A nanobody against a bacterial HicB family antitoxin

The starting design was a nanobody modelled on the HicB family antitoxin of a type II toxin-antitoxin system. All structures and binding effects described here were predicted, and they may be mistaken.

Target: MKFVITLERDEDGIWIAECPSIPGCISQGATKDEAVASIHEAILGCLEVRAEQGMPLTVETRLVEVAVA

Starting nanobody: QVQLQESGGGLVQPGGSLRLSCAASGTGAFIGLLGWYRQAPGKERELVASIIIVGKTNYAESVEGRFTISRDNVKNTLYLQMNSLKPEDTAMYYCRDFQTKSWGQGTQVTVSS

This is the structural model for those sequences.
């Protein structure tokens, strides 16, 4: 499966990775590469817990086209 | 809005132990990545431990093997068990909810003889 992730550096310089289609799937790393490696593990763990609890694995996401100036 | 409140700090001798707690209230609390930070006088704030929703943990090298982060989903509480405390662990300790970008007010830990 493929997942979209977001990457952002916070006010303390820590890289934060999130997977928007999986509630609560967020990780951190001192570098961008570490945060990306960490979100991979977080995705696998979150999917496992949600499956064990009988929850939908992901929430619905969609692409929206927006014209911007 | 998430409100975070730390407790459990205090004065302890080197080699001693303390358990910090962080209680959360408000909507959206404790659903993602959580962490403990510390800031010693004259130093930058540093992340010492983090835990993702599924329980996987990460620690700063300086505290690995001595500190344990955990959470209680029933009580909606984050913990930091600190063992084998050293004078260099002296700092104000803060709880962080990364999803909501919320901070606690801090609890002081002082390690001295």
């Amino acid at each position: 499966m493929k997942f979209v992730i977001t990457l952002e550096r916070d006010e303390d310089g820590i890289w934060i990775a999130e997977c928007p289609s999986i509630p609560g799937c967020i990780s951190q790393g001192a570098t961008k590469d570490e945060a990306v490696a960490s979100i991979h593990e977080a995705i696998l763990g979150c999917l496992e817990v949600r499956a064990e609890q009988g929850m939908p694995l992901t929430v619905e996401t969609r692409l929206v086209e927006v014209a911007v100036a | 809005q998430v409100q975070l409140q730390e407790s459990g700090g205090g004065l302890v001798q080197p080699g001693g132990s303390l358990r910090l707690s962080c209680a959360a209230s408000g909507t959206g609390a404790f659903i993602g990545l959580l962490g403990w930070y510390r800031q010693a006088p004259g130093k930058e704030r540093e992340l010492v431990a983090s835990i993702i929703i599924v329980g996987k943990t990460n620690y700063a090298e300086s505290v690995e093997g001595r500190f344990t982060i955990s959470r209680d989903n029933v009580k909606n509480t984050l913990y930091l068990q600190m063992n084998s405390l050293k004078p260099e662990d002296t700092a104000m300790y803060y709880c962080r909810d990364f999803q909501t970008k919320s901070w606690g007010q801090g609890t002081q830990v002082t390690v001295s003889s």

Residues are numbered sequentially along each chain, not by an antibody scheme, and mutations always refer to the binder. The nanobody lay across the target's strands and an adjoining helix. On the strands, L33 of CDR1 covered target I26, S27 and Q28, S50 of CDR2 hydrogen-bonded to target Q28, and F98 of CDR3 met target I16. Framework residues Y37 and L47 rested on target I14, while CDR2 reached the helix. Binder R45, K56 and R96 formed salt bridges with target D12, E41 and E11, respectively.

1. In the starting design, I31 of CDR1 grazed target G24, and V54 of CDR2 lay on target G45. Set against it, I31F/V54S was predicted to be superior and became the running best. F31 covered target G24 and V49, S54 made only light contact, and binder I53 settled onto target G45 and C46. Either mutation could have been responsible.

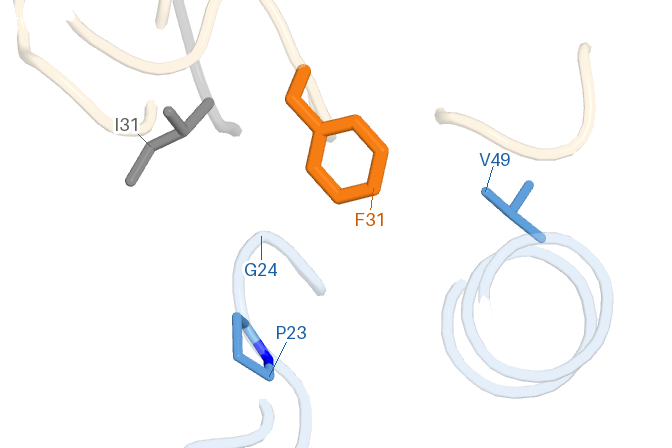
I31F beside target P23, G24 and V49, with the old side chain gray, the new one orange and target residues blue. Throughout, dashed lines are the polar contacts of just the one model drawn; the description keeps to bonds found in a majority of the models.

2. L33V/I52H/K56N changed the leucine on target I26, S27 and Q28, the isoleucine on target S27, E41 and A42, and the lysine on target E41. The predicted verdict was severely detrimental. No reliable pose emerged, so the damage could not be traced to one mutation.

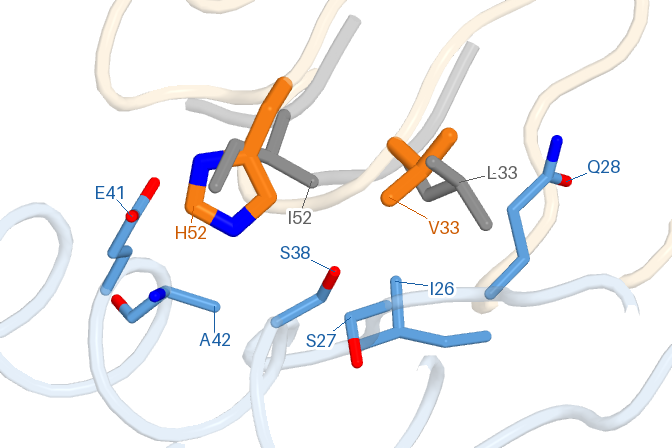
I52H and L33V with target I26, S27, Q28, S38, E41 and A42.

3. Q99Y replaced a CDR3 glutamine that touched target I26. Predicted recognition improved, and the mutation was kept. Y99 lay on target P23 and G24, although F31 left G24 and R96 lost its salt bridge. A proline and a glycine offer a surface that probably suited a flat aromatic ring.

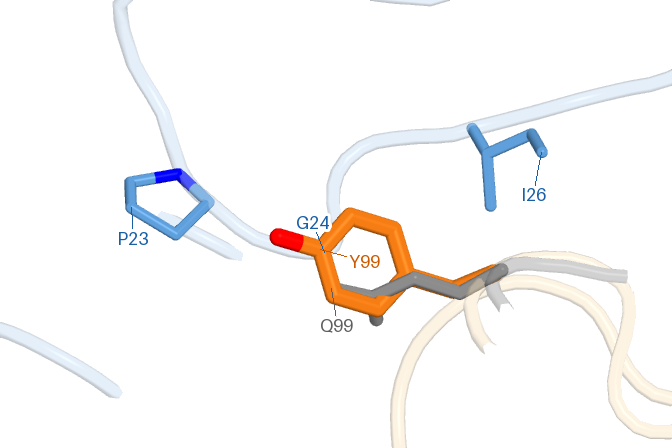
Q99Y with target P23, G24 and I26.

4. F30I altered a CDR1 residue with no persistent target contact. It was classed as affinity-enhancing in the prediction and carried forward. I30 packed against target C46, V49 and R50, and binder G32 gained a backbone hydrogen bond with target G24. The smaller, branched side chain apparently fitted against the helix where the ring had not.

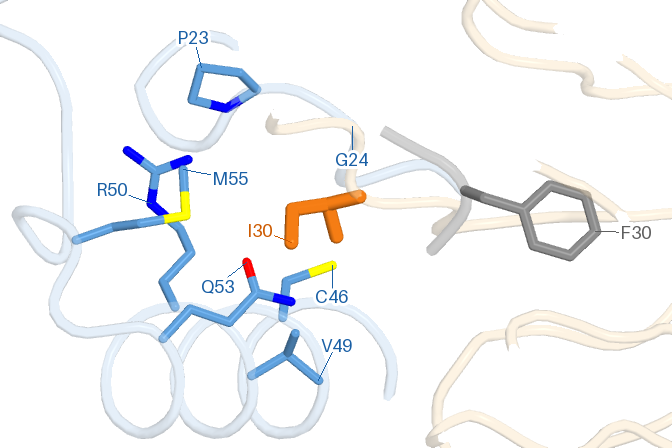
F30I, with the old binder laid onto the new pose, near target G24, C46, V49 and R50.

5. I30S/L33K put polar residues in place of the isoleucine on the target helix and the leucine on target I26, S27 and Q28. The variant looked, in the model, like a far worse binder than the running best. It found no dependable pose, plausibly because two hydrophobic contacts were removed at once.

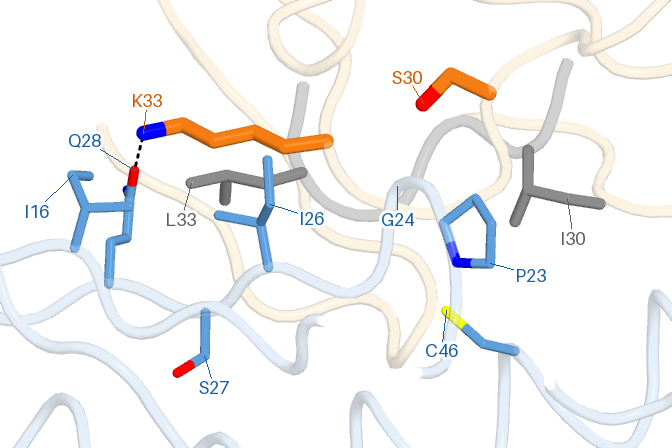
L33K and I30S with target I26, S27, Q28 and C46.

6. L33R changed that same leucine on the target strand alone. Compared with the running best, its predicted binding was far inferior. R33 stayed on target I26, formed a salt bridge with D10 and hydrogen-bonded to Q28, but binder L47 left target I14. The new polar bonds apparently could not replace the fit of leucine.

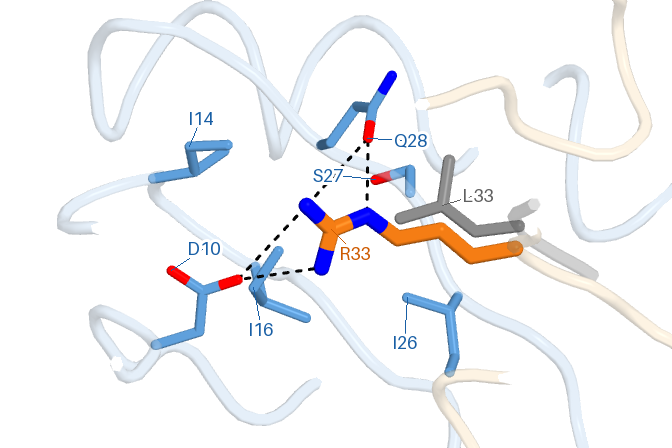
L33R with target D10, I14, I26, S27 and Q28.

7. I30L/G32V/I52Y altered the isoleucine on target C46, V49 and R50, the glycine bonded to target G24, and the isoleucine on target S27, S38, E41 and A42. The computed effect was inconsequential, and the running best stood. L30 made only glancing contacts, V32 packed on target G24, I26 and C46, and Y52 hydrogen-bonded to the target Q28 backbone. Gains and losses may have cancelled.

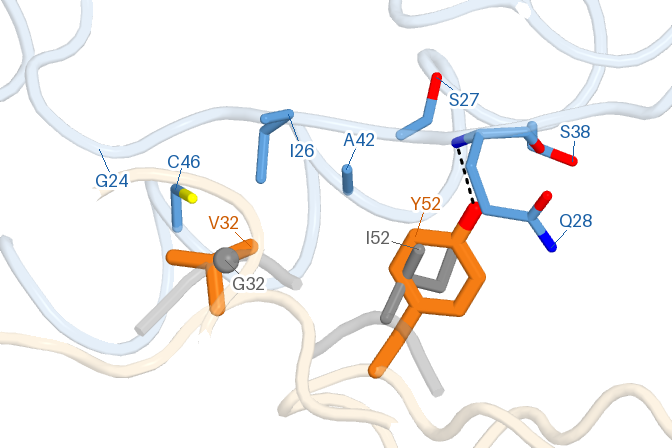
I52Y and G32V with target G24, I26, S27, Q28, A42 and C46.

8. I52W/K56Y placed aromatic rings at the isoleucine between the target's strand and helix and at the lysine then hydrogen-bonded to target S38. Predicted recognition deteriorated sharply, and no convincing pose was found. Crowding was a possible cause, though neither mutation was tested alone.

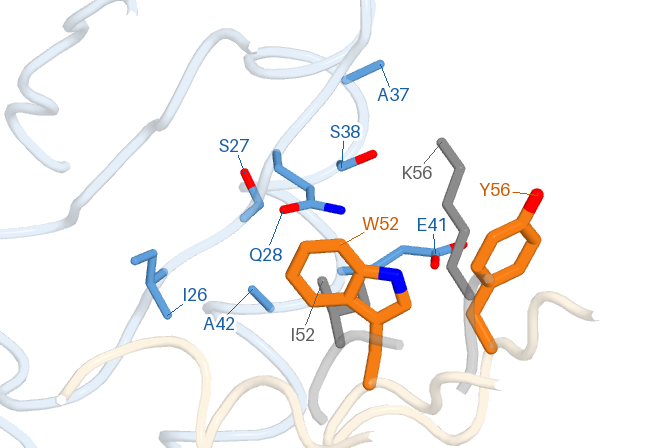
I52W and K56Y with target S27, S38, E41 and A42.

9. I52E introduced a charge where isoleucine touched target S27, S38, E41 and A42. The prediction classed it as affinity-reducing. E52 hydrogen-bonded to target S38 and the Q28 backbone but no longer packed on E41 or A42. Burying a carboxylate near target E41 probably cost more than those bonds returned.

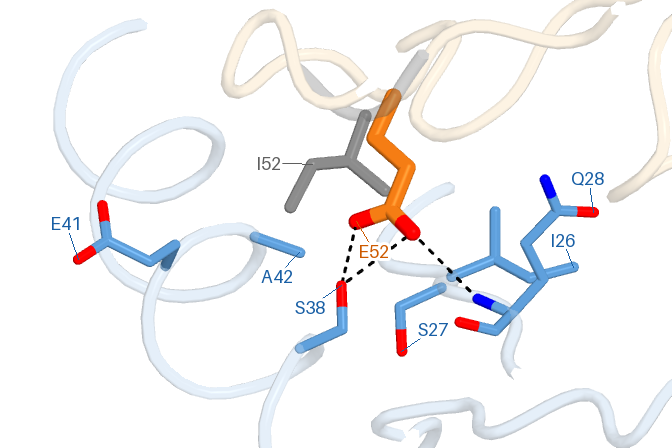
I52E with target S27, Q28, S38, E41 and A42.

10. G32S/L33F enlarged the glycine bonded to target G24 and the leucine on target I26, S27 and Q28. The variant looked like a much weaker binder in the model. S32 hydrogen-bonded to the target backbone at G24 and I26, and F33 kept the leucine's partners, but binder I30 left target C46 and L47 left target I14. The added bulk may have shifted the nanobody.

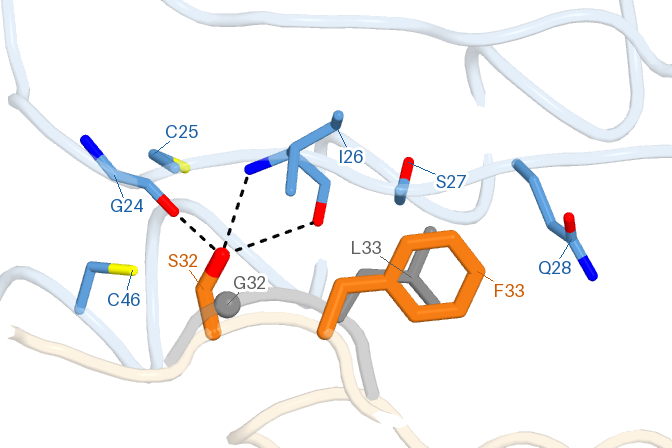
L33F and G32S with target G24, I26, S27, Q28 and C46.

11. G32D/K56Y/F98S changed residues that contacted target G24, S38 and I16, respectively. Against the running best, its computed binding was greatly inferior. The pose was too uncertain to read, though a charge against the target backbone and the loss of a ring on I16 were both plausible costs.

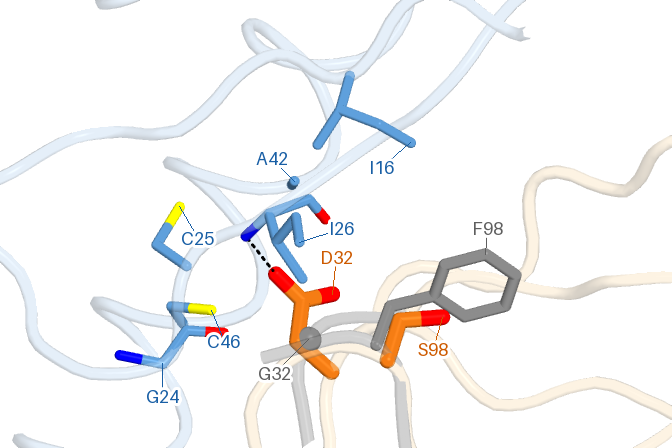
G32D and F98S with target I16, G24, I26 and C46.

12. K56S/F98I replaced the lysine bonded to target S38 and the phenylalanine on target I16. The predicted verdict was detrimental. S56 hydrogen-bonded to target E41, while I98 left target I16 and only brushed I26. Losing the ring's reach was a likely cause, but it was not isolated.

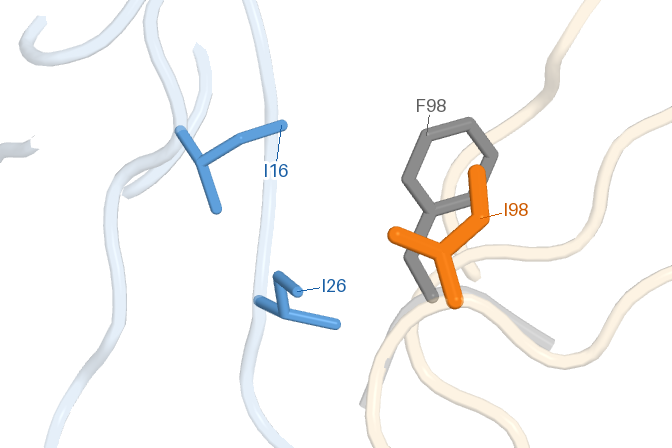
F98I with target I16 and I26.

13. S54E replaced a serine that by then packed on and hydrogen-bonded to target E41. Modelled recognition deteriorated. E54 still touched that glutamate, but the hydrogen bond was gone, as was the one from binder K56 to target S38. Exchanging a donor for a like charge probably explained the decline.

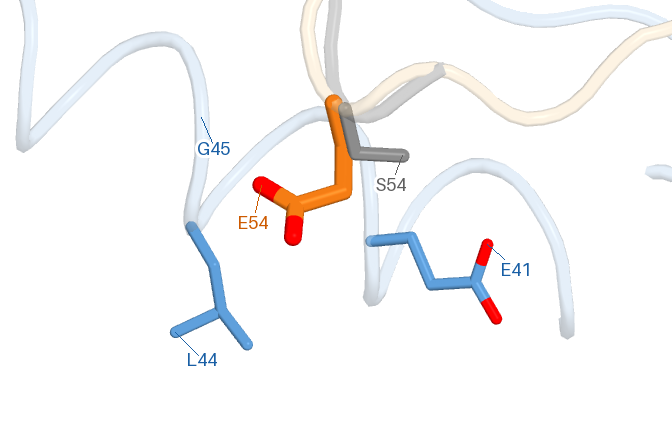
S54E with target E41, L44 and G45.

14. I52L moved the branch point of the side chain on target S27, S38, E41 and A42. It was classed as enhancing predicted affinity and was kept. L52 touched only target S27 and S38, while binder R45 regained a salt bridge with target E11 and F98 reached target I26. The local contacts did not explain the gain.

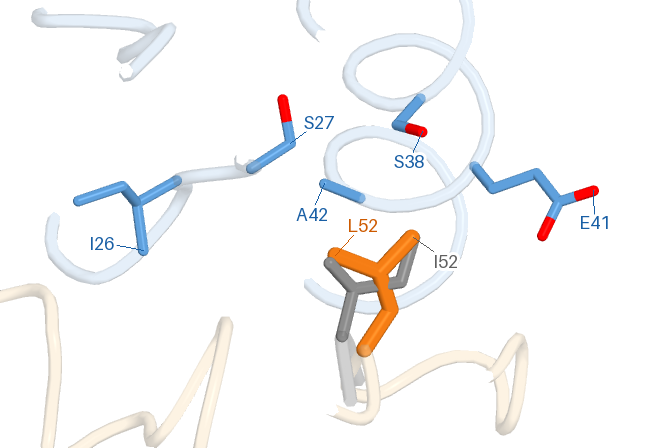
I52L with target I26, S27, S38, E41 and A42.

15. I53V/K56G/T57A trimmed three CDR2 residues: I53 on target G45, C46 and V49, K56 on target E41, and T57, which had no lasting contact. The variant looked like a better binder in the model and became the running best. V53 retained target G45 and C46, the G56 backbone hydrogen-bonded to target E41, and L52 gained target E41 and A42. Together, the smaller residues may have let the loop sit closer to the helix.

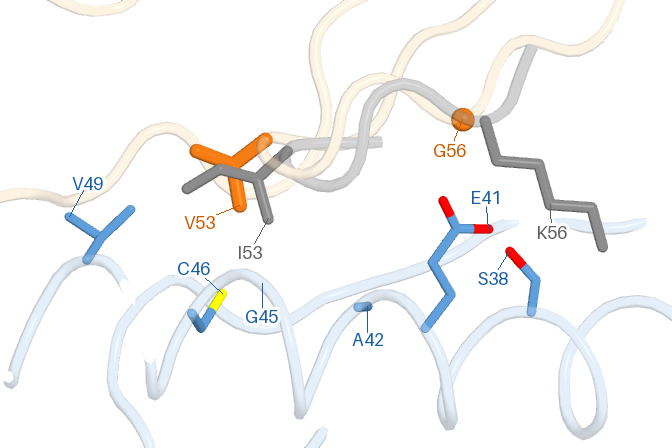
I53V and K56G with target E41, A42, G45, C46 and V49.

16. S50Y replaced the serine hydrogen-bonded to target Q28. Set against the running best, it was predicted to bind far less well. No credible pose remained, suggesting that this position had too little room for a ring.

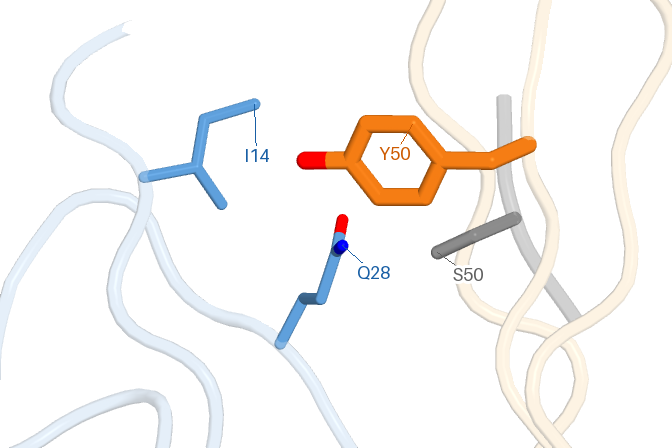
S50Y with target I14 and Q28.

17. L33F, this time alone, changed the leucine on target I26, S27 and Q28. The computed verdict was strongly detrimental. F33 touched the same residues, but binder Y37 left target I14 and R45 lost target E11 and D12. The ring probably pushed the framework away, and it could account for much of the loss in variant 10.

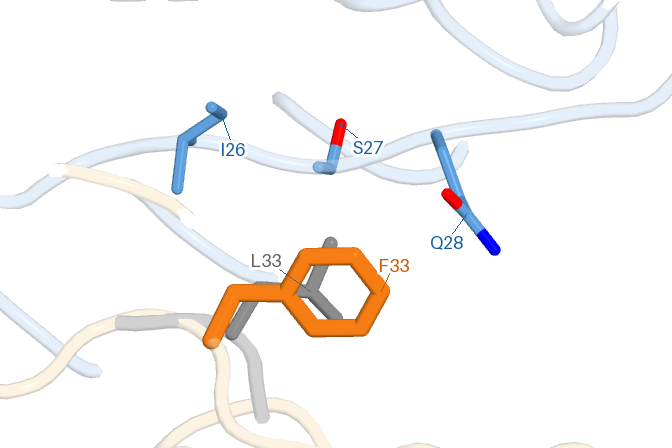
L33F with target I26, S27 and Q28.

18. S54V/Y99Q restored two starting residues in place of the serine bonded to target E41 and the tyrosine on target P23 and G24. Predicted recognition declined. V54 packed on target G45 and E48 without the hydrogen bond, and Q99 touched only target G24. This agreed with variants 1 and 3, without separating the two effects.

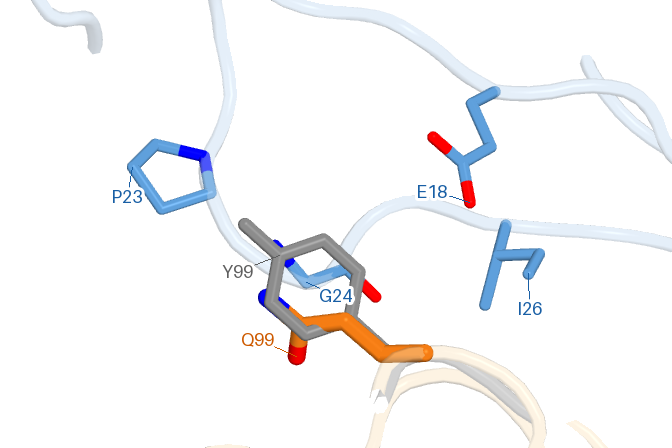
Y99Q with target E18, P23, G24 and I26.

The overall best was variant 15, which carried F30I/I31F/I52L/I53V/V54S/K56G/T57A/Q99Y. It had a confidently modelled interface and was predicted to bind far better than the starting design.

Final nanobody: QVQLQESGGGLVQPGGSLRLSCAASGTGAIFGLLGWYRQAPGKERELVASILVSGGANYAESVEGRFTISRDNVKNTLYLQMNSLKPEDTAMYYCRDFYTKSWGQGTQVTVSS

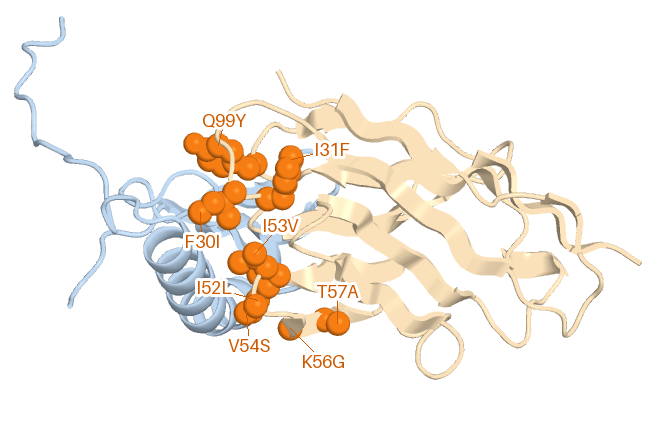
The final complex, with the target pale blue, the binder pale orange and side chains that differ from the start as orange spheres.

The predictions favored close-fitting side chains of moderate size at the centre of the interface. On the target's strands, they favored leucine at binder position 33 over I26, S27 and Q28, a small serine at 50 bonded to Q28, and probably phenylalanine at 98 on I16. Along the target's helix, they favored aliphatic residues at binder positions 30, 52 and 53, with serine at 54 and the backbone of glycine at 56 bonding to target E41. Tyrosine at 99 suited target P23 and G24, where binder G32 also made a backbone bond. Framework Y37 and L47 on target I14, and R45 on target E11 and D12, completed the site, though they were never varied. The predictions disfavored arginine or phenylalanine at 33, a large ring at 50, and acidic residues at 52 or 54 near target E41, even where the replacement made new hydrogen bonds or a salt bridge.